# Mutating a nanobody against a DinB family protein

The target was a DinB family protein from Gammaproteobacteria, possibly a single domain of it.

Target sequence: MRDTVVKNIRQRFRSYSLLFEQIAEDSLTLQLPVAMSKSVGEHMWCIVGARESYTRALLNGKWDGFACSLKSDSNYSEIKKALDDSSRSFDDALAAVKVWTEERDDLLVHLLEHETMHEGQLIRHLYALGETVPSSIKWA

Starting nanobody (VHH): QLQLVESGGGLVQAGGSLRLSCTASGSTSMMGWFRQGPGKEREFVAVIYISSGIIYYVDSVKGRFTISRDNAKNTLYLQMNSLKSEDTAVYYCAAVSEANRDKIYWGKGTRVTVSS

Predicted starting complex, target first:
Amino acid sequence: MRDTVVKNIRQRFRSYSLLFEQIAEDSLTLQLPVAMSKSVGEHMWCIVGARESYTRALLNGKWDGFACSLKSDSNYSEIKKALDDSSRSFDDALAAVKVWTEERDDLLVHLLEHETMHEGQLIRHLYALGETVPSSIKWA
Amino acid sequence: QLQLVESGGGLVQAGGSLRLSCTASGSTSMMGWFRQGPGKEREFVAVIYISSGIIYYVDSVKGRFTISRDNAKNTLYLQMNSLKSEDTAVYYCAAVSEANRDKIYWGKGTRVTVSS
Repeated sequence: MRDTVVKNIRQRFRSYSLLFEQIAEDSLTLQLPVAMSKSVGEHMWCIVGARESYTRALLNGKWDGFACSLKSDSNYSEIKKALDDSSRSFDDALAAVKVWTEERDDLLVHLLEHETMHEGQLIRHLYALGETVPSSIKWA
Repeated sequence: QLQLVESGGGLVQAGGSLRLSCTASGSTSMMGWFRQGPGKEREFVAVIYISSGIIYYVDSVKGRFTISRDNAKNTLYLQMNSLKSEDTAVYYCAAVSEANRDKIYWGKGTRVTVSS
């Protein structure tokens, strides 16, 4: 089961890379006219921060709070680099975990849930802007 | 195969300092320090991700331990200040090789004993 969850996390990482390449730089800050709706940049800031935070939590063996290394949610090249770096950091941390516990397995599931939740919101955001979604999104 | 050579362990009084070092034989994507205290599981202490430069510490050592790296020498350091008896452990250098990112490599460990 654990290997299947990790495989799906990696599929989400690839899906975000392809989705983000489709996004026009000047559309990063666009918001829908819905209260508390996130722009693409805000979604990516949260995704990067969660990957980094769950990665650190895997090393610690328990959740220890949210933090994001990104200074901006509107810089395309910085977000693109951070998406790549955060996916690589997850793989490196995964190699370092020797003792698997229920708490560590829960961290994997929570990361997958967080990735999927944001992807669903981004799909609706793109549709609201009249855009299409990349074919890398396998489920409708 | 990535090889890791550690040094710097020893006996030190509480409140004292030690510096550990670890030299890697090849390119790494992550390097770090883990420790295993008496009767305990091996635990994360500090890591550095080479590409991003991001550093993480376990909460119990924040502000007391500093990780650093000499890229030219491919050497990782752990400066341990304000040492406490609970820091007594075998300290292991760890690294993920750029050539094989699915596997972590371990040094032989260096013993740190903090006496009161």

The site lay mainly on two helical stretches of the target. One carried E52, T55, R56, L59 and N60. The other carried K81, D85, R88, S89, D91, D92, A95 and A96, and led into a loop bearing K98 and V99.

Residues are numbered sequentially along each chain, not by an antibody scheme, and all mutations were in the binder. Every structure and every change in binding described here was computed rather than measured. The starting design served as the first running best.

## 1. V96Y/I104L

Binder V96 rested against target D92, and I104 against target A95 and A96. The prediction for V96Y/I104L was a probable large loss in affinity. The variant could not be placed reliably on the target. Tyrosine may have been too bulky so near the helix, although the leucine could also have contributed.

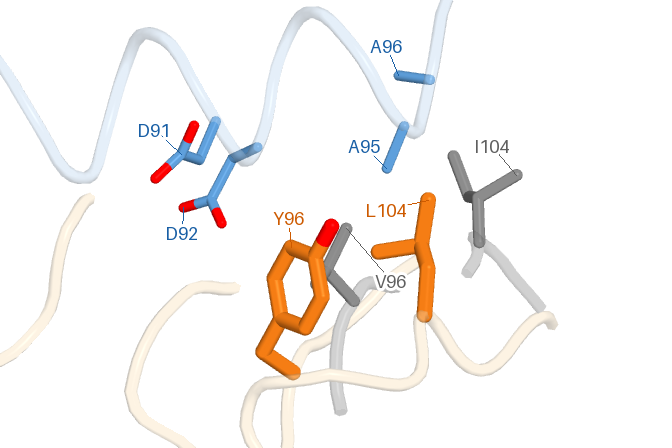
V96Y/I104L is shown near target D92, A95 and A96, with old side chains gray, new ones orange and target residues blue. In every panel, a dashed line is a polar contact in that particular model; a bond that most other predictions lack is treated as absent in the text.

## 2. S52G/I54N

Binder S52 lay against target D85, while I54 only grazed target E52 and S69. Under S52G/I54N, predicted binding was much worse. No dependable bound arrangement emerged. Glycine may have loosened the binder loop, or asparagine may have removed nonpolar support from it.

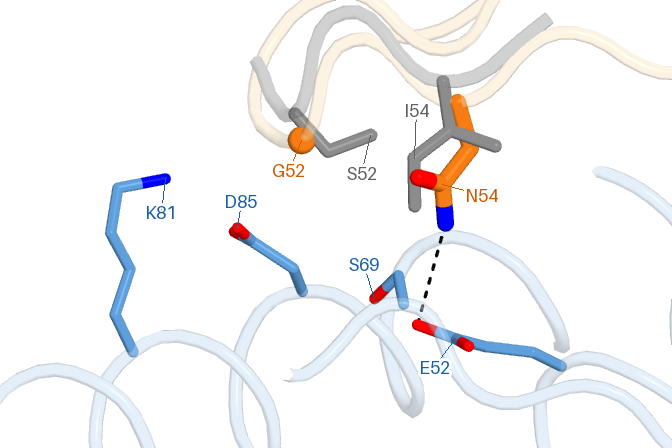
S52G/I54N is shown with target E52, S69, K81 and D85.

## 3. S29L/M30I

Binder S29 formed a hydrogen bond with target D92, and M30 sat against the same aspartate. Owing to S29L/M30I, the modelled complex weakened greatly, and its geometry became uncertain. Leucine has no hydroxyl to offer a carboxylate, a plausible cause, though the branched isoleucine may also have fitted poorly.

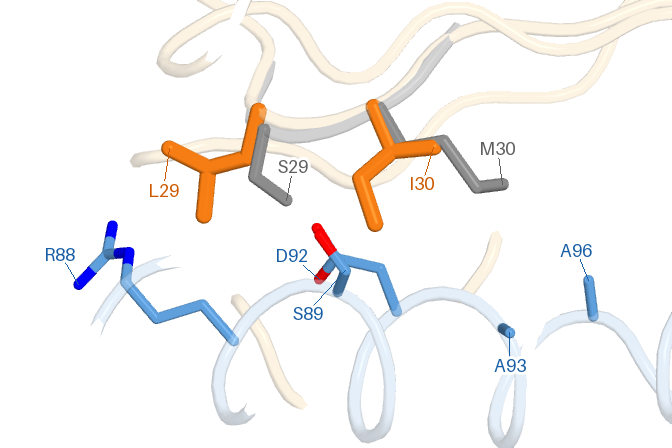
S29L/M30I is overlaid on the earlier design's pose near target R88, S89 and D92.

## 4. S52N/N100D

Binder S52 contacted target D85, whereas N100 had no persistent partner on the target. After S52N/N100D, the binder showed a predicted gain in affinity, and the variant became the running best. N52 still met D85, and D100 remained without a stable contact. The contacts therefore did not explain the gain, and neither mutation could be credited alone.

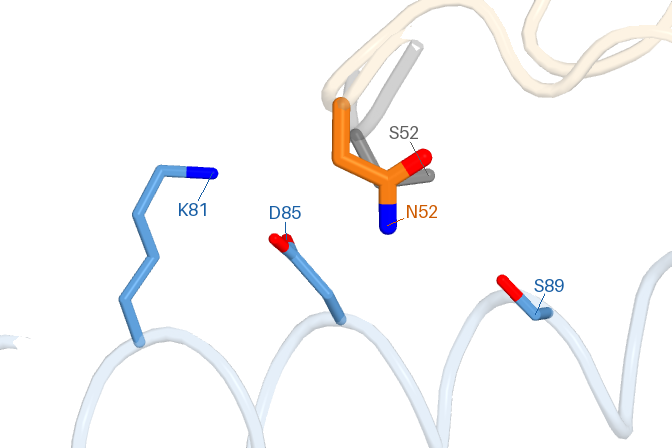
S52N is shown with target K81, D85 and S89.

## 5. N52S/K103N

Binder N52 lay against target D85, and K103 made no lasting target contact. According to the model, N52S/K103N likely diminished binding. S52 kept the D85 contact, and N103 brushed target A95. Together with trial 4, this suggested a preference for asparagine over serine at position 52, although each comparison involved a second mutation.

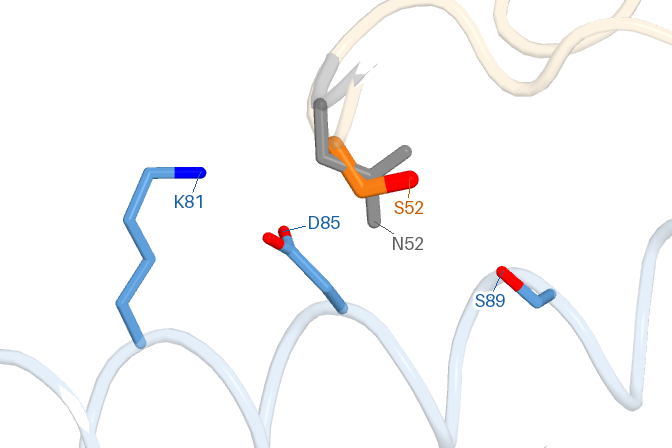
N52S is shown with target K81, D85 and S89.

## 6. Y49K/Y56K

Binder Y49 leaned on target S89 and D92 and hydrogen-bonded to the S89 backbone. Binder Y56 lay against target R56 and hydrogen-bonded to the backbone of target E52. The Y49K/Y56K variant's affinity was estimated to be far lower than that of the running best. Its binding mode was unresolved. Despite the acidic residues nearby, flexible lysines probably could not replace the broad surfaces of two aromatic rings.

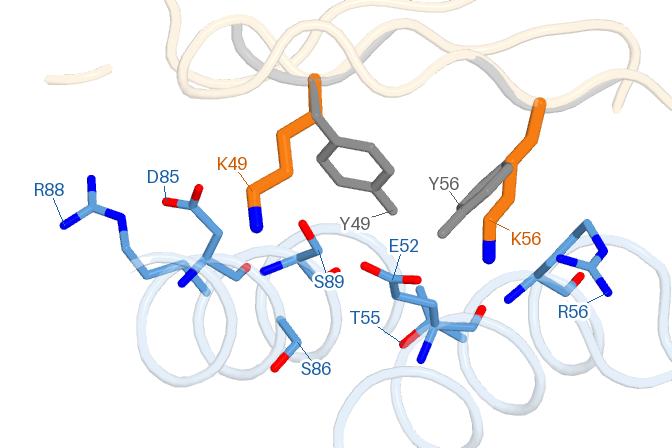
Y49K/Y56K is overlaid on the earlier design's pose near target E52, R56 and S89.

## 7. N52S/V96I

Binder N52 touched target D85, and V96 touched target D92. The computed verdict on N52S/V96I was a probable large loss in affinity. S52 and I96 kept the same partners, so the contacts did not account for the drop. As in trial 5, the return to serine may have played a part.

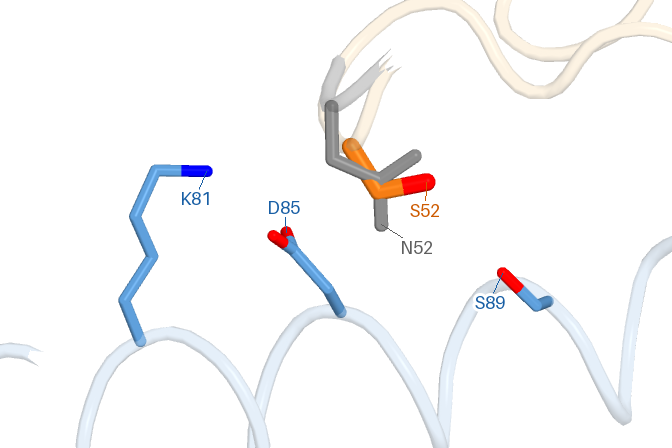
N52S is shown beside target K81, D85 and S89.

## 8. S51R/N52P

In the running best, binder S51 made only light contact with target K81 and D85, and N52 rested on D85. Under S51R/N52P, modelled binding was far worse. No trustworthy placement was found. A long, positive arginine may have been crowded or repelled near K81, and any effect of the proline could not be separated from it.

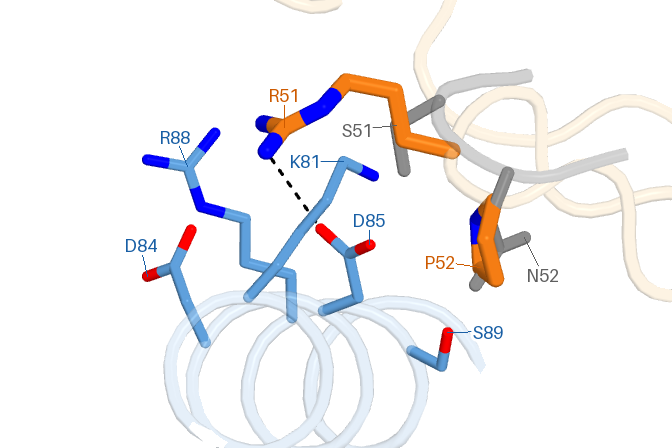
S51R/N52P is shown with target K81, D84, D85 and R88.

## 9. I54H/V96K

Binder I54 skimmed target E52 and S69, and V96 abutted target D92. With I54H/V96K, the predicted complex weakened sharply and had no well-defined orientation. Lysine could in principle pair with D92, but the space may have suited only a compact nonpolar side chain. The histidine's share was unknown.

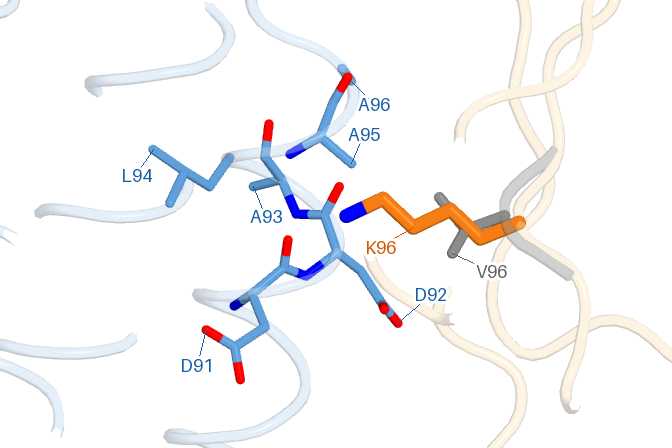
V96K is overlaid on the earlier design's pose near target D91, D92, A95 and A96.

## 10. Y49F/V96I

Binder Y49 contacted target S89 and D92, with a hydrogen bond to the S89 backbone, and V96 also met D92. After Y49F/V96I, the binder showed a computed gain in affinity, and both mutations joined S52N/N100D in the running best.

F49 kept both partners without the hydrogen bond, and I96 stayed against D92. Elsewhere, binder E41 lost contact with target V99. The ring at position 49 thus appeared to matter more than its hydroxyl. V96I had also been part of the loss in trial 7, so its own contribution remained unclear.

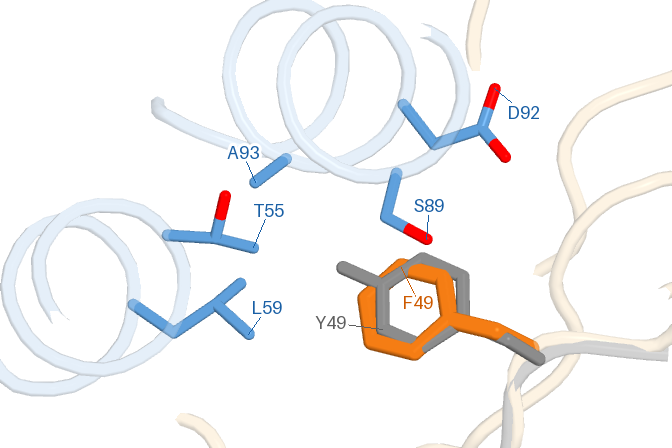
Y49F is shown with target T55, L59, S89 and D92.

## 11. N52D/I96Y

Binder N52 sat against target D85, and I96 against target D92. The model indicated that N52D/I96Y likely diminished binding severely. The new contacts could not be assigned with confidence. Aspartate may have been repelled by D85, and tyrosine at position 96 may have been too large, as suspected in trial 1.

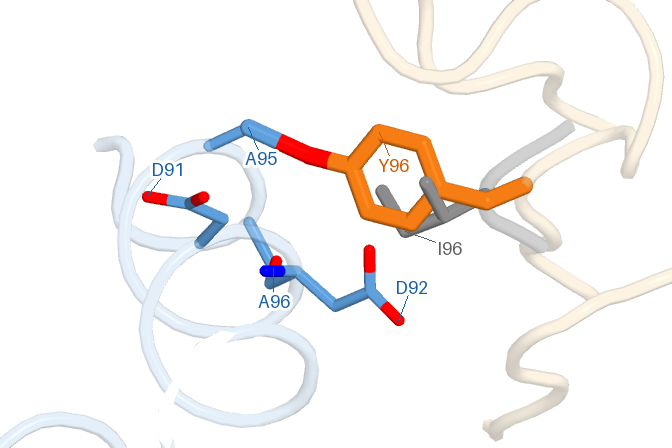
I96Y is shown with target D91, D92, A95 and A96.

## 12. R101Y/K103V

Binder R101 formed a salt bridge with target D92. It also lay along target R88, despite their like charges, and hydrogen-bonded to that residue's backbone. Binder K103 only just reached target A95. The R101Y/K103V variant's affinity was estimated to be far below that of the running best. No reliable complex was obtained, plausibly because neutral tyrosine could not sustain the salt bridge, though K103V was not tested alone.

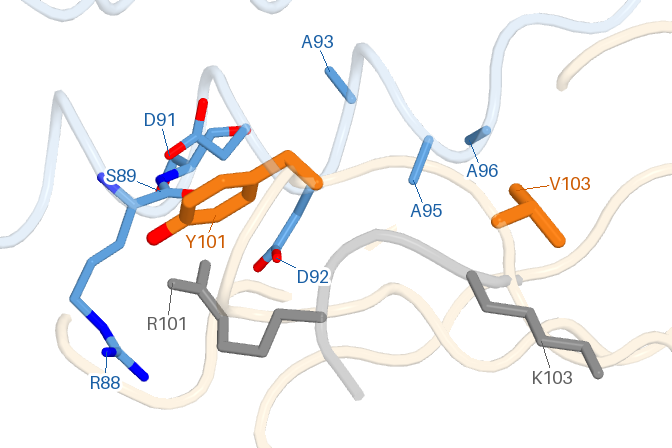
R101Y/K103V is overlaid on the earlier design's pose near target R88, D92 and A95.

## 13. N52P/I96V

Binder N52 and I96 contacted target D85 and D92, respectively. By the prediction, N52P/I96V probably made no real difference to affinity, and the running best was retained. P52 and V96 kept those partners. Binder F34 and E41 gained contacts with target A96 and V99, respectively, and binder S51 gained a hydrogen bond to target K81. Proline therefore seemed tolerable at position 52, which pointed to S51R as the likelier problem in trial 8.

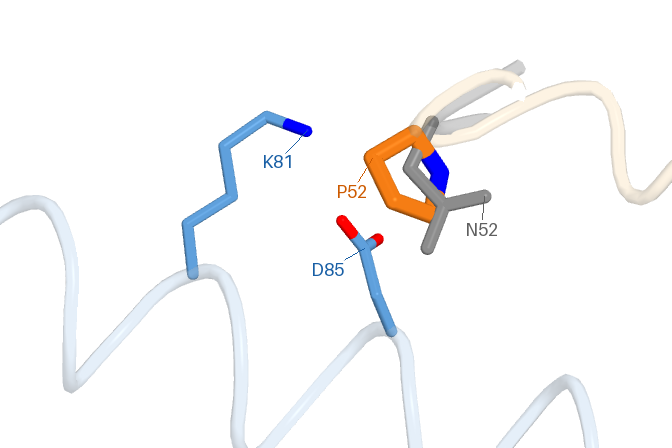
N52P is shown with target K81 and D85.

## 14. S29R/F49Q

Binder S29 hydrogen-bonded to target D92, and F49 covered target S89 and D92. Under S29R/F49Q, binding was predicted to be much worse. The binder's position could not be established. Arginine may have been too long to replace serine despite its complementary charge, and glutamine gave up the aromatic surface at position 49.

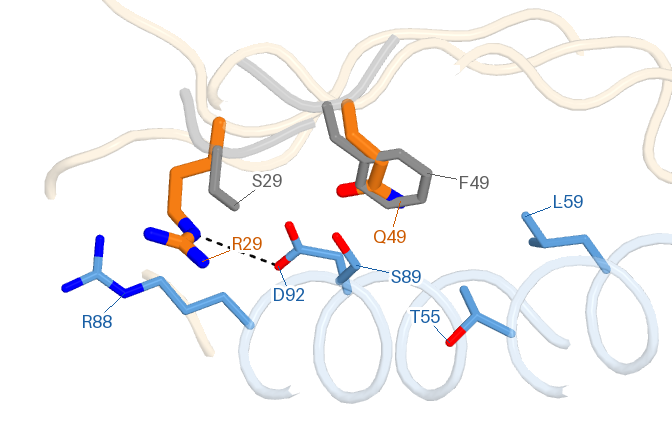
S29R/F49Q is shown with target T55, L59, R88, S89 and D92.

## 15. S29T/D102F

Binder S29 hydrogen-bonded to target D92, while D102 had marginal contact with target A95. With S29T/D102F, the modelled complex stayed about as strong as before, and the mutations were not carried forward.

T29 kept the hydrogen bond and also reached target R88, while F102 met target D91. Binder F34 and E41 picked up target A96 and V99, respectively. However, binder F49 lost its D92 contact, binder E98 its salt bridge with R88, and binder R101 its hydrogen bond to the R88 backbone. Threonine's hydroxyl probably preserved the role of serine, and the other changes may have offset one another.

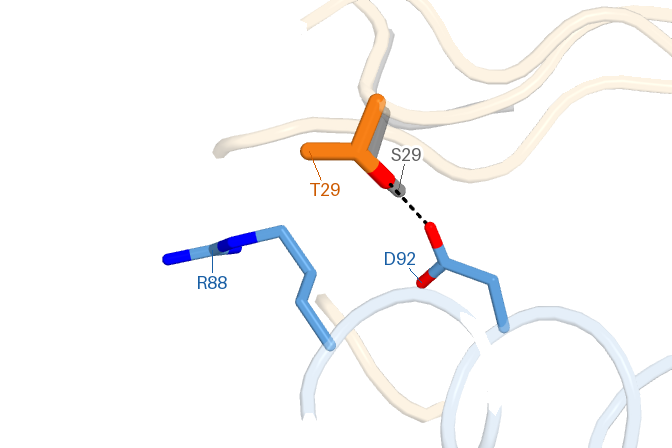
S29T is shown with target R88 and D92.

## 16. N52Y/I96P

Binder N52 bordered target D85, and I96 bordered target D92. After N52Y/I96P, the binder showed a large predicted loss in affinity relative to the running best. It adopted no convincing bound position. Proline may have disturbed the binder strand at position 96 by removing a backbone hydrogen-bond donor, or tyrosine may have crowded D85.

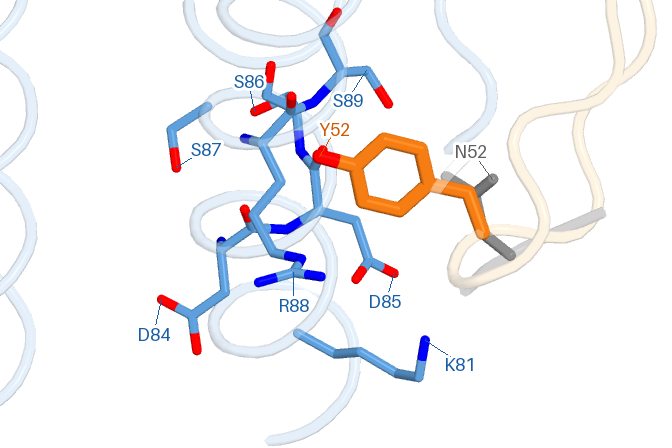
N52Y is overlaid on the earlier design's pose near target K81, D85, R88 and S89.

## 17. S29E/R101G

Binder S29 and R101 both engaged target D92, by a hydrogen bond and a salt bridge, and R101 also held target R88. According to the model, S29E/R101G likely diminished binding by a wide margin. E29 put a negative charge against D92, G101 scarcely reached that residue, and binder E98 lost its salt bridge with R88. Exchanging two favorable polar interactions at D92 for a repulsive one was the probable cause.

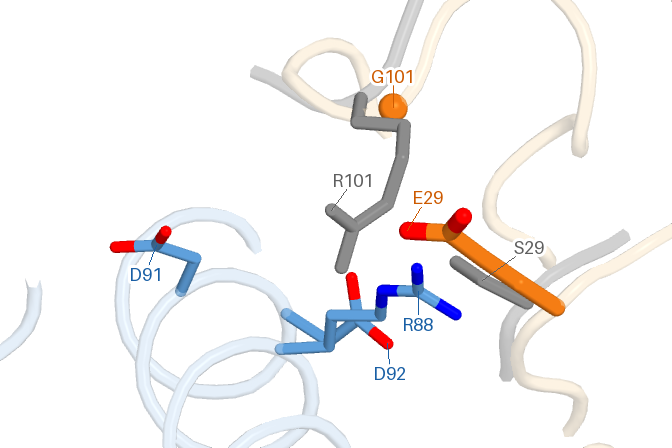
S29E/R101G is shown with target R88, D91 and D92.

## 18. R101K/I104Y

Binder R101 linked target D92 and R88, and I104 rested on target A96. The R101K/I104Y variant's affinity was estimated to be much lower than that of the running best. K101 lost the salt bridge, backbone hydrogen bond and packing, yet remained near the positive R88. Y104 contacted target A95 and A96. Charge alone thus seemed insufficient at position 101, perhaps because lysine lacks arginine's broad array of hydrogen-bond donors, although a cost from Y104 was not excluded.

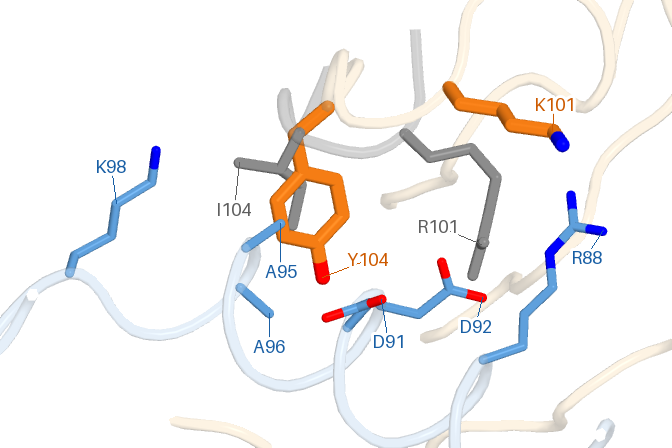
R101K/I104Y is shown with target R88, D92, A95 and A96.

## The final design and what the target favored

The best design overall came from trial 10 and carried Y49F/S52N/V96I/N100D. Its predicted binding was far better than that of the starting design, and its interface was modelled with confidence.

Final sequence: QLQLVESGGGLVQAGGSLRLSCTASGSTSMMGWFRQGPGKEREFVAVIFISNGIIYYVDSVKGRFTISRDNAKNTLYLQMNSLKSEDTAVYYCAAISEADRDKIYWGKGTRVTVSS

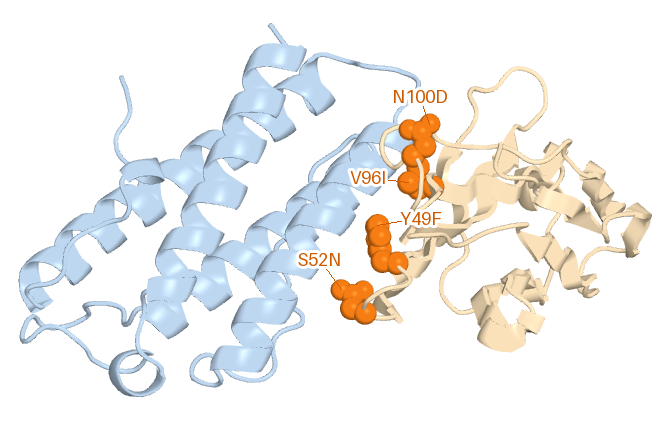
The whole final complex is shown with the target pale blue, the binder pale orange and the side chains that differ from the start as orange spheres.

The modelled interface centered on target D92, which was contacted by binder S29, M30, F49, I96 and R101. Around that center, binder S51 hydrogen-bonded to target K81 and D85, binder N52 met D85, and binder E98 paired with target R88. Binder I104 and W106 covered target A96 and K98, respectively. On the other helix, binder F44 met target L59 and N60, and binder Y56 met target E52 and R56.

Because mutations came in pairs, preferences at single positions remained inferences. Around D92, the predictions favored a small hydroxyl-bearing side chain at binder position 29, an aromatic ring at 49, a compact valine or isoleucine at 96, and arginine at 101. Beside D85, they favored keeping serine at 51 and placing asparagine at 52, where proline also appeared acceptable. They disfavored variants that put acidic side chains next to D85 or D92, replaced the rings at 49 and 56 with flexible polar chains, or introduced tyrosine, lysine or proline at 96. Adding positive charge near the target's acidic residues brought no predicted gain in any variant tried, which suggested that shape and hydrogen-bond geometry mattered more at this site than opposite charge alone.